Target, a cupin domain protein from Mycobacteriales annotated as an (S)-ureidoglycine aminohydrolase: MTHIPAPAEMEPTPIVGATILSGEPKAAGSILYSTPDGRGTVGLFSCTPGKFRFTLEAEEFTHLLAGHIVIETDAGETIDATAGDTYILPAGQSMLIDIRETITDVYLSWSDA

Starting nanobody, numbered sequentially along the chain like the target: EVQLVESGGGLVQTGGSLRLSCTASGSLLIFSVMGWYRQVPGTQYELVAGITRRGKTNYEDSVKGRFTISRDNAKNTLYLQMNSLKPEDTGMYYCAGSVRWMVADSWGQGTQVTVSS

The predicted pose of the binder on its target:
Amino acid sequence: MTHIPAPAEMEPTPIVGATILSGEPKAAGSILYSTPDGRGTVGLFSCTPGKFRFTLEAEEFTHLLAGHIVIETDAGETIDATAGDTYILPAGQSMLIDIRETITDVYLSWSDA
Amino acid sequence: EVQLVESGGGLVQTGGSLRLSCTASGSLLIFSVMGWYRQVPGTQYELVAGITRRGKTNYEDSVKGRFTISRDNAKNTLYLQMNSLKPEDTGMYYCAGSVRWMVADSWGQGTQVTVSS
């Protein structure tokens, strides 16, 4: 059994390796739980406005606590989400992330063997 | 928090080889992507080589065919084999791991690589 209390702070995490297309997004996060094998992770994340692209390497469940984000995949699918929305992102696709208002979310990522 | 420590840097002549190591304090499998980055002072960090959890690799064009990224999950260690080194490969080399979205959740202190002509 694991109780995950509301965190006091998240740690700044520099964005490296993503292609930043506009803005100066500033990310922060807190890893709340990882499975012993490291294949499942639950975390909190925030990021200020900006637009960037990267390839998602694990499937990801996200519940948005605050902000506004638009996500477009190379396959042409689009998510336009605000606080209260929940979505699942598939692994293996390049994603265009457009953060329009500072987001805060809780996420679960997982990878198969 | 997983800590990363780099080693294996040094001074080497043009055409030489070095093997960089990055040892983690915990499982590498927490990271969806790991990579080696380099910086010449006063410049931005440059991705040299990356490896995903699934084993897919990518390399900067200038190092393709000369550098090889690999990992040993049992030893929690990431490697960079650097062959046919050139003076332009000189820089501080960092190991980084990303849990989510190419954000460097763990970042080492760096190891200096200097290639003399």
């Amino acid at each position: 059994m694991t109780h995950i209390p509301a965190p006091a702070e998240m740690e700044p995490t520099p964005i490296v390796g993503a292609t930043i297309l506009s803005g100066e997004p500033k990310a922060a996060g807190s890893i709340l739980y990882s499975t012993p094998d490291g294949r499942g992770t639950v975390g909190l994340f925030s990021c200020t406005p900006g637009k960037f692209r990267f390839t998602l390497e694990a499937e990801e469940f996200t519940h948005l606590l605050a902000g506004h984000i638009v996500i477009e995949t190379d396959a042409g699918e689009t998510i336009d989400a605000t606080a209260g929305d929940t979505y699942i992102l598939p692994a293996g696709q390049s994603m265009l992330i457009d953060i329009r208002e500072t987001i805060t979310d809780v996420y679960l990522s997982w990878s198969d063997a | 928090e997983v800590q990363l420590v780099e080693s294996g840097g040094g001074l080497v002549q043009t055409g030489g080889s070095l093997r960089l190591s990055c040892t983690a304090s915990g499982s590498l499998l927490i990271f969806s992507v790991m990579g080696w980055y380099r910086q010449v002072p006063g410049t931005q960090y440059e991705l040299v080589a990356g490896i995903t959890r699934r084993g897919k690799t990518n390399y900067e064009d200038s190092v393709k065919g000369r550098f090889t990224i690999s990992r040993d999950n049992a030893k929690n260690t990431l490697y960079l084999q650097m062959n046919s080194l050139k003076p332009e490969d000189t820089g501080m080399y960092y190991c980084a791991g990303s849990v989510r979205w190419m954000v460097a959740d763990s970042w080492g202190q760096g190891t200096q690589v200097t290639v003399s002509s």

The site combines a hydrophobic strand surface around target F45, F52, F54 and Y107 with acidic E57 and E60, flanked by the target's P14–A18 and D37–R39 loops. The nanobody's CDR3 reaches onto the aromatic residues, CDR1 and CDR2 sit near target G38 and E57, and the framework touches target V16. All structures and binding outcomes here are computed, not measured.

Step 1 introduces T52I/R53F into CDR2, and predicted binding declines. Originally, binder T52 rests against target E57, while R53 hydrogen-bonds to the target's G38 backbone and touches S111. The variant has no reliable pose, but two hydrophobic side chains plausibly suit these polar surroundings poorly. The starting sequence remains the working design.

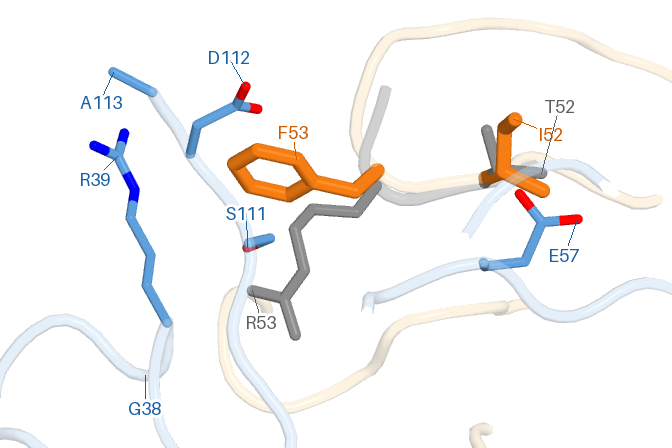
T52I/R53F laid onto the earlier pose near target G38, E57 and S111, with old side chains gray, new ones orange and target residues blue. Dashes in these pictures mark polar contacts in a single prediction; a bond that most other predictions lack is treated as absent in the text.

Step 2 is S32R/M102F, whose affinity is estimated to be higher than the working design's. In CDR1, S32 only grazes target E57, whereas R32 hydrogen-bonds to the backbone of target G38, R39 and S109 and to the S109 and S111 side chains. In CDR3, F102 keeps methionine's backbone bond to target V16 and its contacts with A18 and F54, adding I15 and F52. A long hydrogen-bond donor at the polar edge and a ring among aromatics both make sense, though their contributions can't be separated. Both swaps carry forward.

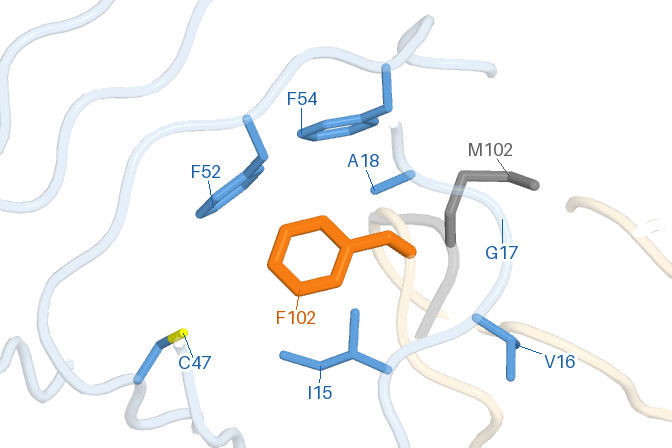
M102F beside target I15, V16, A18, F52 and F54.

Step 3 changes CDR3 by W101L, and binding is predicted to suffer. The tryptophan lies against target F45, F52, F54, I69 and I97 and hydrogen-bonds to E60. Leucine cannot make that bond, but with no dependable pose the cause stays open. The swap is dropped.

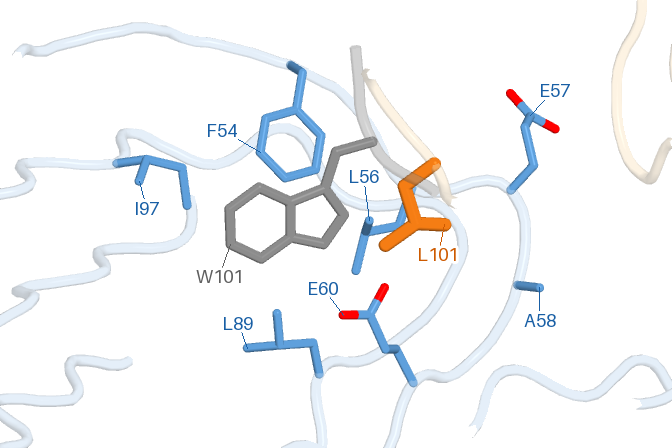
W101L near target F54, E60 and I97.

Step 4 puts V33N/W101Y in place, and modelled binding is weaker. CDR1's V33 loses its hydrophobic character next to target E57, while position 101 stays aromatic. The variant can't be placed confidently, so I can only say that a ring with a donor at 101 doesn't rescue this pair. Neither is kept.

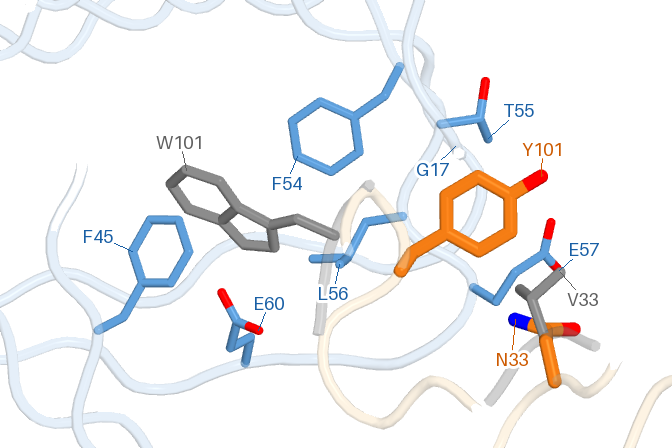
V33N/W101Y near target F45, F54, E57 and E60.

Step 5 tests R100V/F102N, and the predicted better binder is the working design, by a wide margin. CDR3's R100 lies against target F45 and Y107, forms salt bridges with target E60 and D105, and hydrogen-bonds to T62. Valine offers none of that polar chemistry, and asparagine at 102 removes the ring from a hydrophobic patch. Either could matter, and no convincing pose emerges.

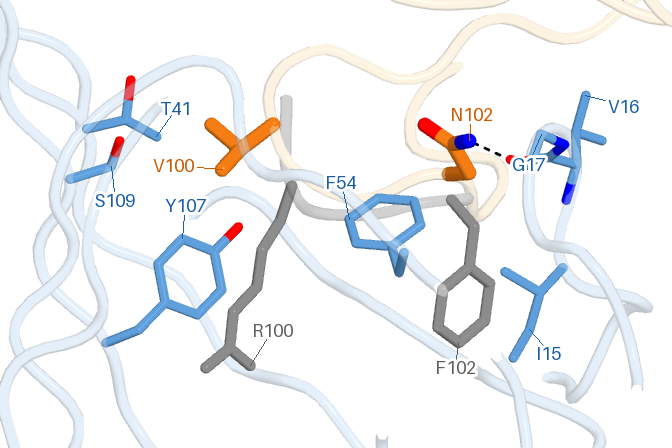
R100V/F102N near target I15, V16, F54 and Y107.

In step 6, following R53Q/R100N, the target is expected to be bound far worse. Binder R53 had been bonding to the backbone of target G38 and A113, despite the like charge of target R39 nearby. Both arginines become shorter and neutral, and the pose turns uncertain, so the loss can't be assigned to either. The pair is discarded.

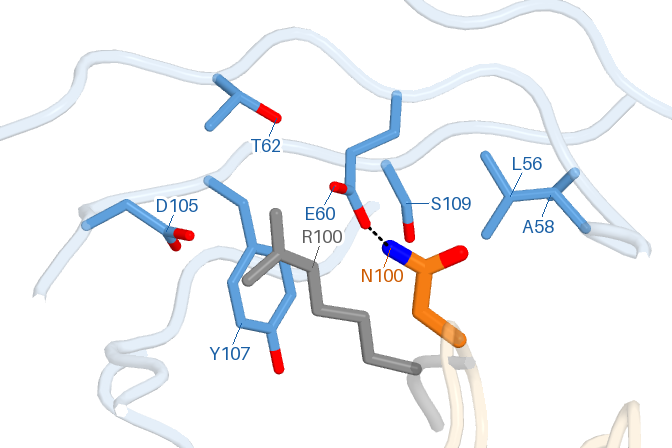
R100N near target E60, T62, D105 and Y107.

Step 7 introduces T52I/D105S, and computed binding falls sharply. This D105 is the binder's own, in CDR3, where it touches target I31. There is no trustworthy pose to inspect. T52I has now appeared in two losing pairs, but never alone, and the working design stands.

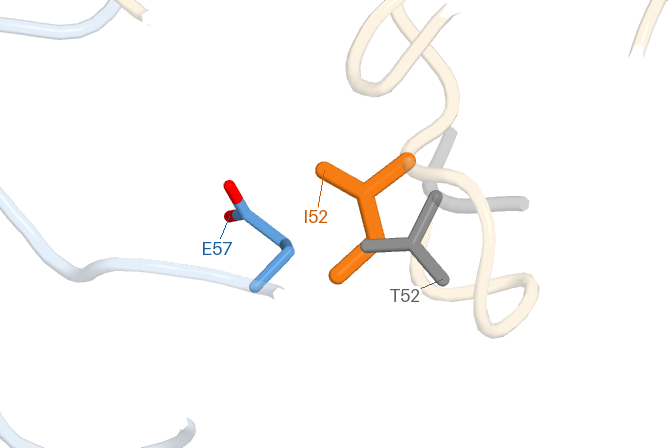
T52I beside target E57.

Step 8 is V33L/N58K, with an estimated affinity above the working design's. CDR2's N58 has no steady contact, but K58 forms a salt bridge with target E57. L33 touches that glutamate less than valine did, and binder T52 loses contact with it. The new charge pair is the likelier explanation, although it isn't tested separately. Both swaps join the working design.

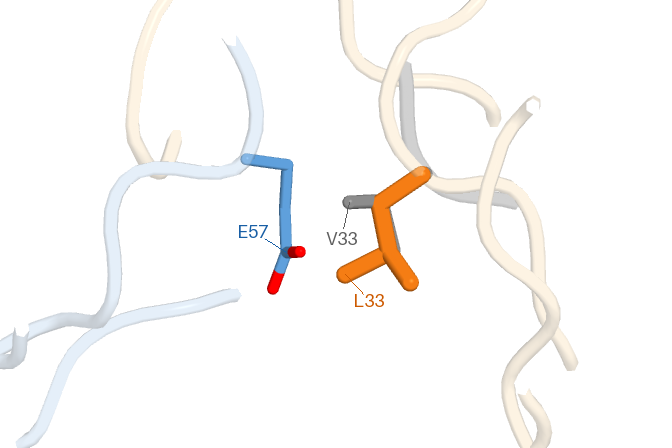
V33L beside target E57.

Step 9 changes CDR3 by V99E/R100L, and a large impairment is predicted. Binder V99 sits against target I31 and T41, an awkward place for a carboxylate, and leucine at 100 has nothing polar to offer target E60. These are inferences from the old contacts, since the new pose is unreliable. Both are dropped.

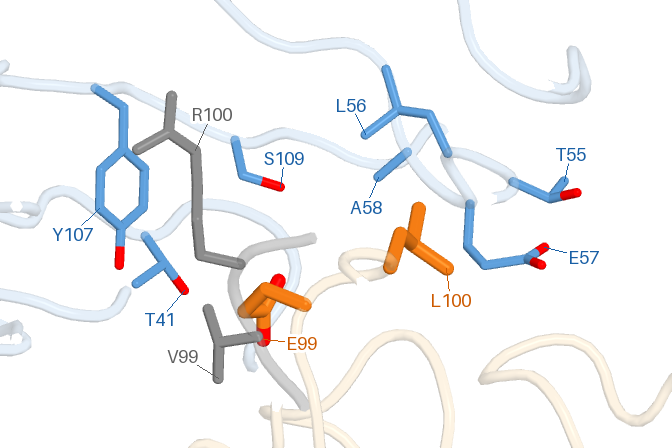
V99E/R100L laid onto the earlier pose near target T41, E57 and Y107.

Step 10 puts R54S/R100N in place, and predicted binding is about the same. CDR2 loses R54's contact with target A113. N100 gives up the salt bridges but hydrogen-bonds to target E60 and the backbone of E57 and A58, and touches L56. So a neutral polar residue can apparently substitute here, and step 6 can't simply be blamed on R100N, though the background differs. With no gain, the pair isn't kept.

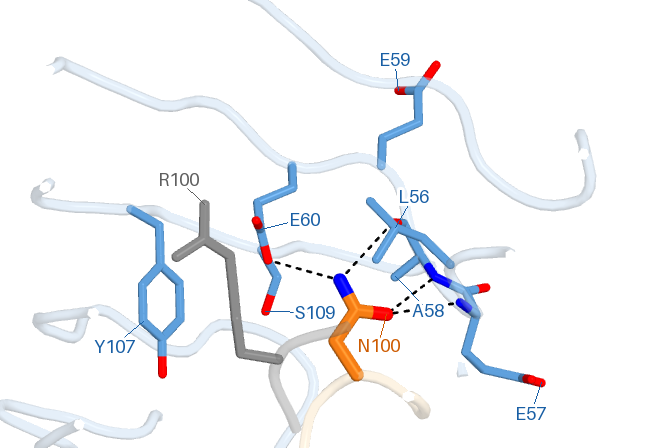
R100N among target L56, E57, A58 and E60.

Step 11 tests the binder's D105G alone, and the prediction favors the working design by far. The direct loss is just the contact with target I31, but binder R32 also loses its bonds to the backbone of target G38, R39 and S109. My inference is that the aspartate helps organize the binding loops, which would also fit the loss with serine in step 7. D105 stays.

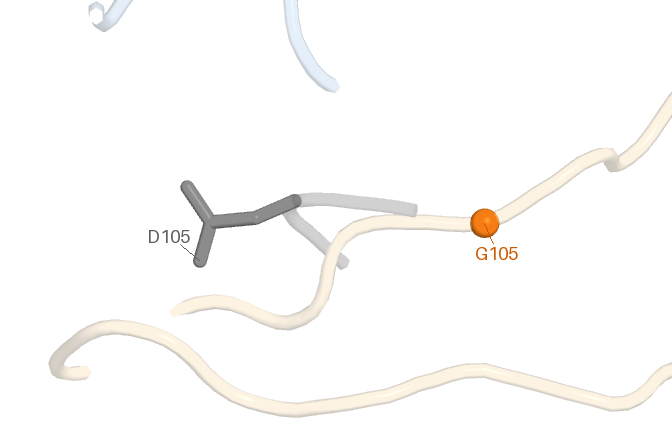
D105G with the old binder laid onto the new pose, and no target residue close enough to be drawn.

In step 12, following R53Q/F102S, the target should be bound worse, according to the model. S102 still bonds to the target's V16 backbone but loses the ring's packing against I15, F45, F52 and F54. Q53 trades bonds to the backbone of target D37, G38 and A113 for one to S111, and the binder's K58 salt bridge disappears. Lost hydrophobic burial is a plausible contributor, and neither swap is kept.

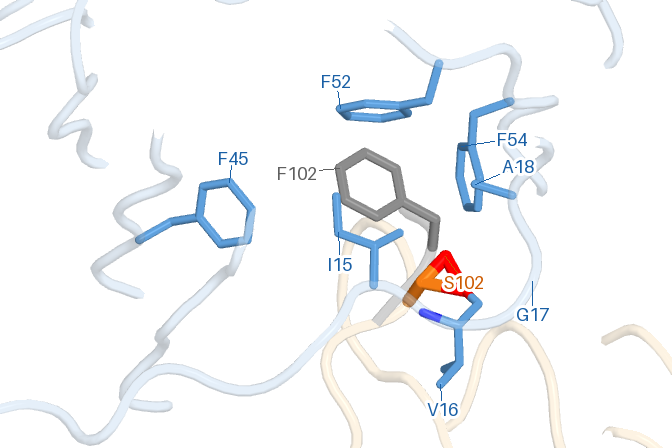
F102S beside target I15, V16, F45, F52 and F54.

Step 13 introduces R32I/R53K, and modelled binding declines. I32 touches target E57 and A58, but its side chain can't replace arginine's hydrogen bonds to G38, R39 and S109. K53 retains the bond to target G38 and adds S111, while losing D37 and A113. The binder's K58 salt bridge goes too. The thinner polar network probably explains the result, and both arginines stay.

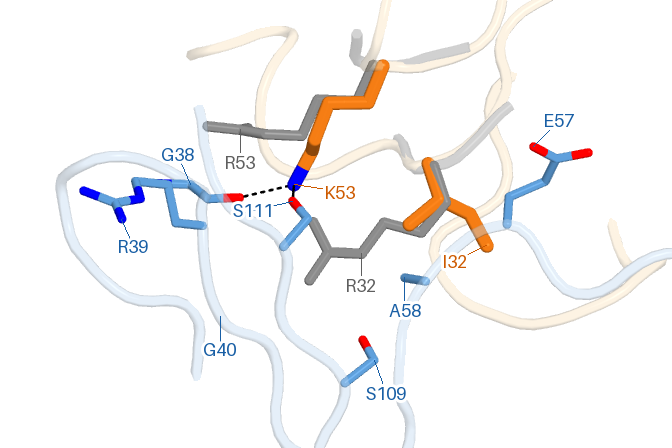
R32I/R53K near target G38, R39, A58, S109 and S111.

Step 14 is L29V in CDR1, and estimated affinity is lower. Leucine only brushes target D37 and G38, and valine actually packs against D37, so the local contacts don't explain it. Elsewhere, binder K58 loses its salt bridge and R32 its packing on target S109, suggesting an indirect shift. L29 is retained.

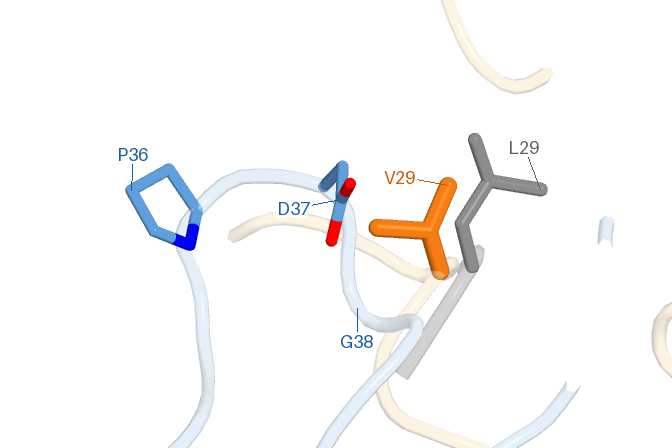
L29V beside target P36, D37 and G38.

Step 15 changes CDR3 by R100Y/A104F, and the predicted effect is impairment. Y100 keeps the packing against target F45, E60 and Y107 and hydrogen-bonds to target T62 and D105, but forms no salt bridges. F104 still touches target V16 but loses alanine's backbone bond to P14. Since asparagine was tolerated at 100, charge loss alone is an unconvincing explanation, and added bulk may be the trouble. The pair is dropped.

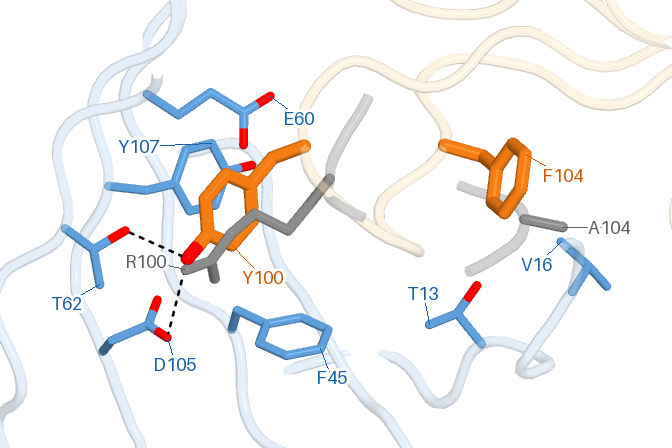
R100Y/A104F near target V16, F45, E60, T62 and Y107.

Step 16 puts W101G in place, and predicted binding is stronger. Glycine gives up tryptophan's packing and its bond to target E60, only skimming V16, T55 and E57. Meanwhile, binder R32 and L33 gain contact with target E57, and R32 bonds to S111, though some bonds to the D37–G38 backbone go. Contacts alone don't explain the gain. Perhaps glycine lets CDR3 settle in a way that the bulkier leucine and tyrosine, tried in an earlier background, could not. G101 carries forward.

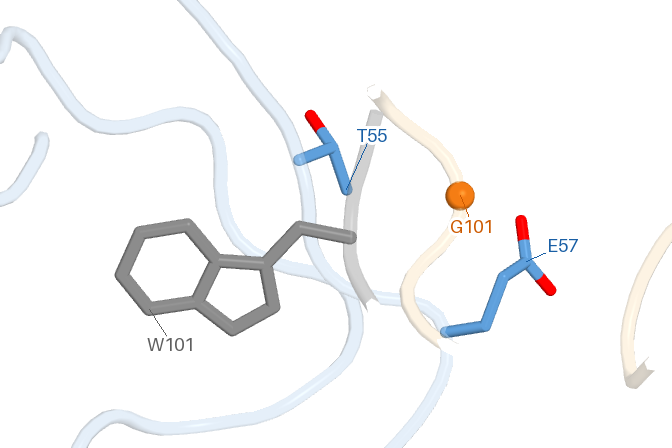
W101G with the old binder laid onto the new pose, near target T55 and E57.

Step 17 tests R32K/G101S, and neither it nor the working design is the clearly better binder in the prediction. K32 packs against target A58 and S109–S111 without arginine's hydrogen bonds. S101 adds a bond to the target's T55 backbone, while binder R100 loses its backbone bond to E57. Gains and losses may cancel, and the working design is unchanged.

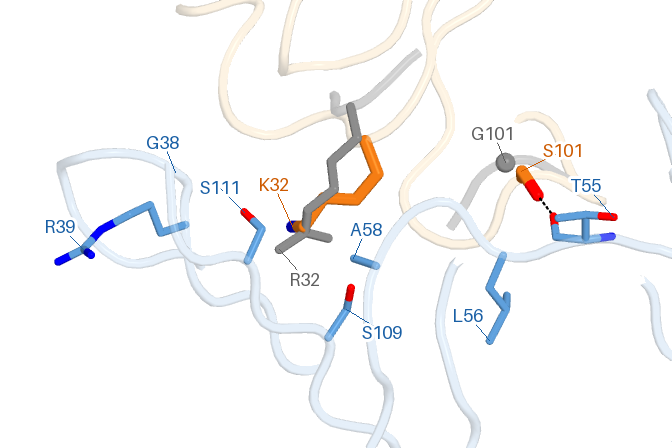
R32K/G101S near target T55, A58, S109 and S111.

In step 18, following R54S/V103I, the target is expected to be bound about as well as before. Binder R54 was hardly touching target A113, and serine makes no steady contact. In CDR3, I103 meets the same target T13, I15 and F45 as valine, so the extra carbon seems to add little. Neither swap is adopted.

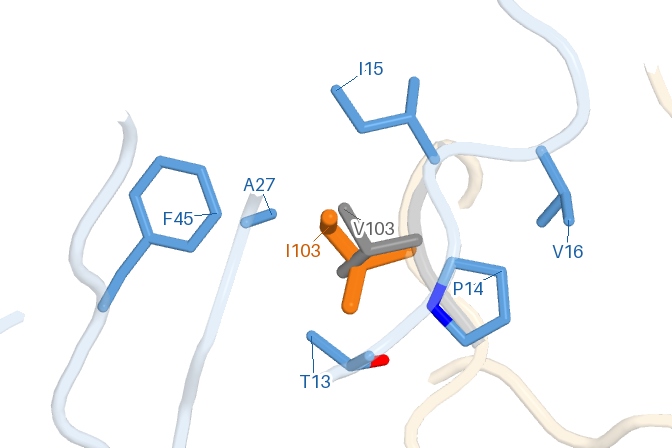
V103I beside target T13, I15 and F45.

Step 19 introduces G101P, and computed binding declines. Proline packs against target E57, but binder R32 and L33 lose their contacts with that residue, and R100 loses its backbone bond to it. A constrained backbone probably disturbs the arrangement that glycine allows, so G101 stays.

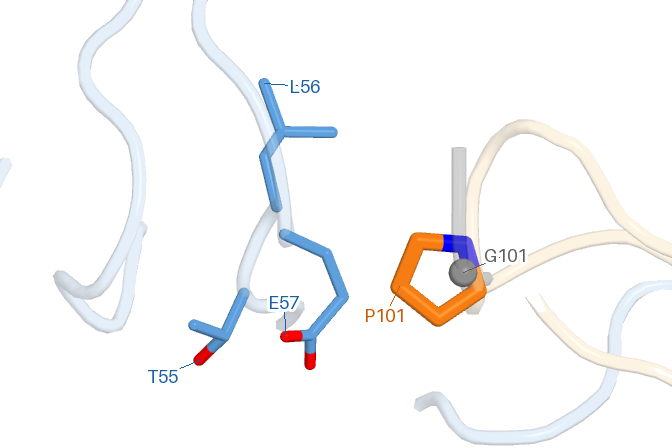
G101P near target T55, L56 and E57.

The best design overall is the one from step 16, carrying S32R/V33L/N58K/W101G/M102F. It is predicted to bind far better than the start, with moderate confidence in the modelled interface.

Final sequence: EVQLVESGGGLVQTGGSLRLSCTASGSLLIFRLMGWYRQVPGTQYELVAGITRRGKTKYEDSVKGRFTISRDNAKNTLYLQMNSLKPEDTGMYYCAGSVRGFVADSWGQGTQVTVSS

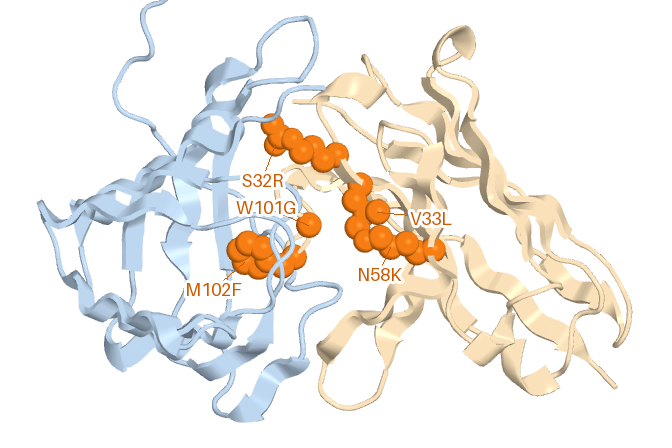
The final complex, with the target pale blue, the binder pale orange and side chains that differ from the start as orange spheres.

For this target, the predictions favor a hydrophobic CDR3 core: an aromatic at binder 102 against target F45, F52 and F54, valine at 99 against I31, and valine or isoleucine at 103 against I15. Backbone bonds from binder 102 and 104 hold the target's P14–V16 stretch. Binder 101 does best small and flexible, and 100 wants a polar group facing target E60, with arginine retained and asparagine tolerated in one pairing.

Around that core, the predictions favor long, basic side chains: binder R32 toward target R39 and S109, R53 toward G38 and A113, and K58 paired with E57. Binder 54 appears permissive. Keep the binder's D105 and L29 despite their modest contacts, and avoid proline at 101. On the less certain evidence of paired swaps, also avoid hydrophobic replacements at binder 32, 52, 53 and 100, an acid at 99, small polar residues at 102 and bulk at 104.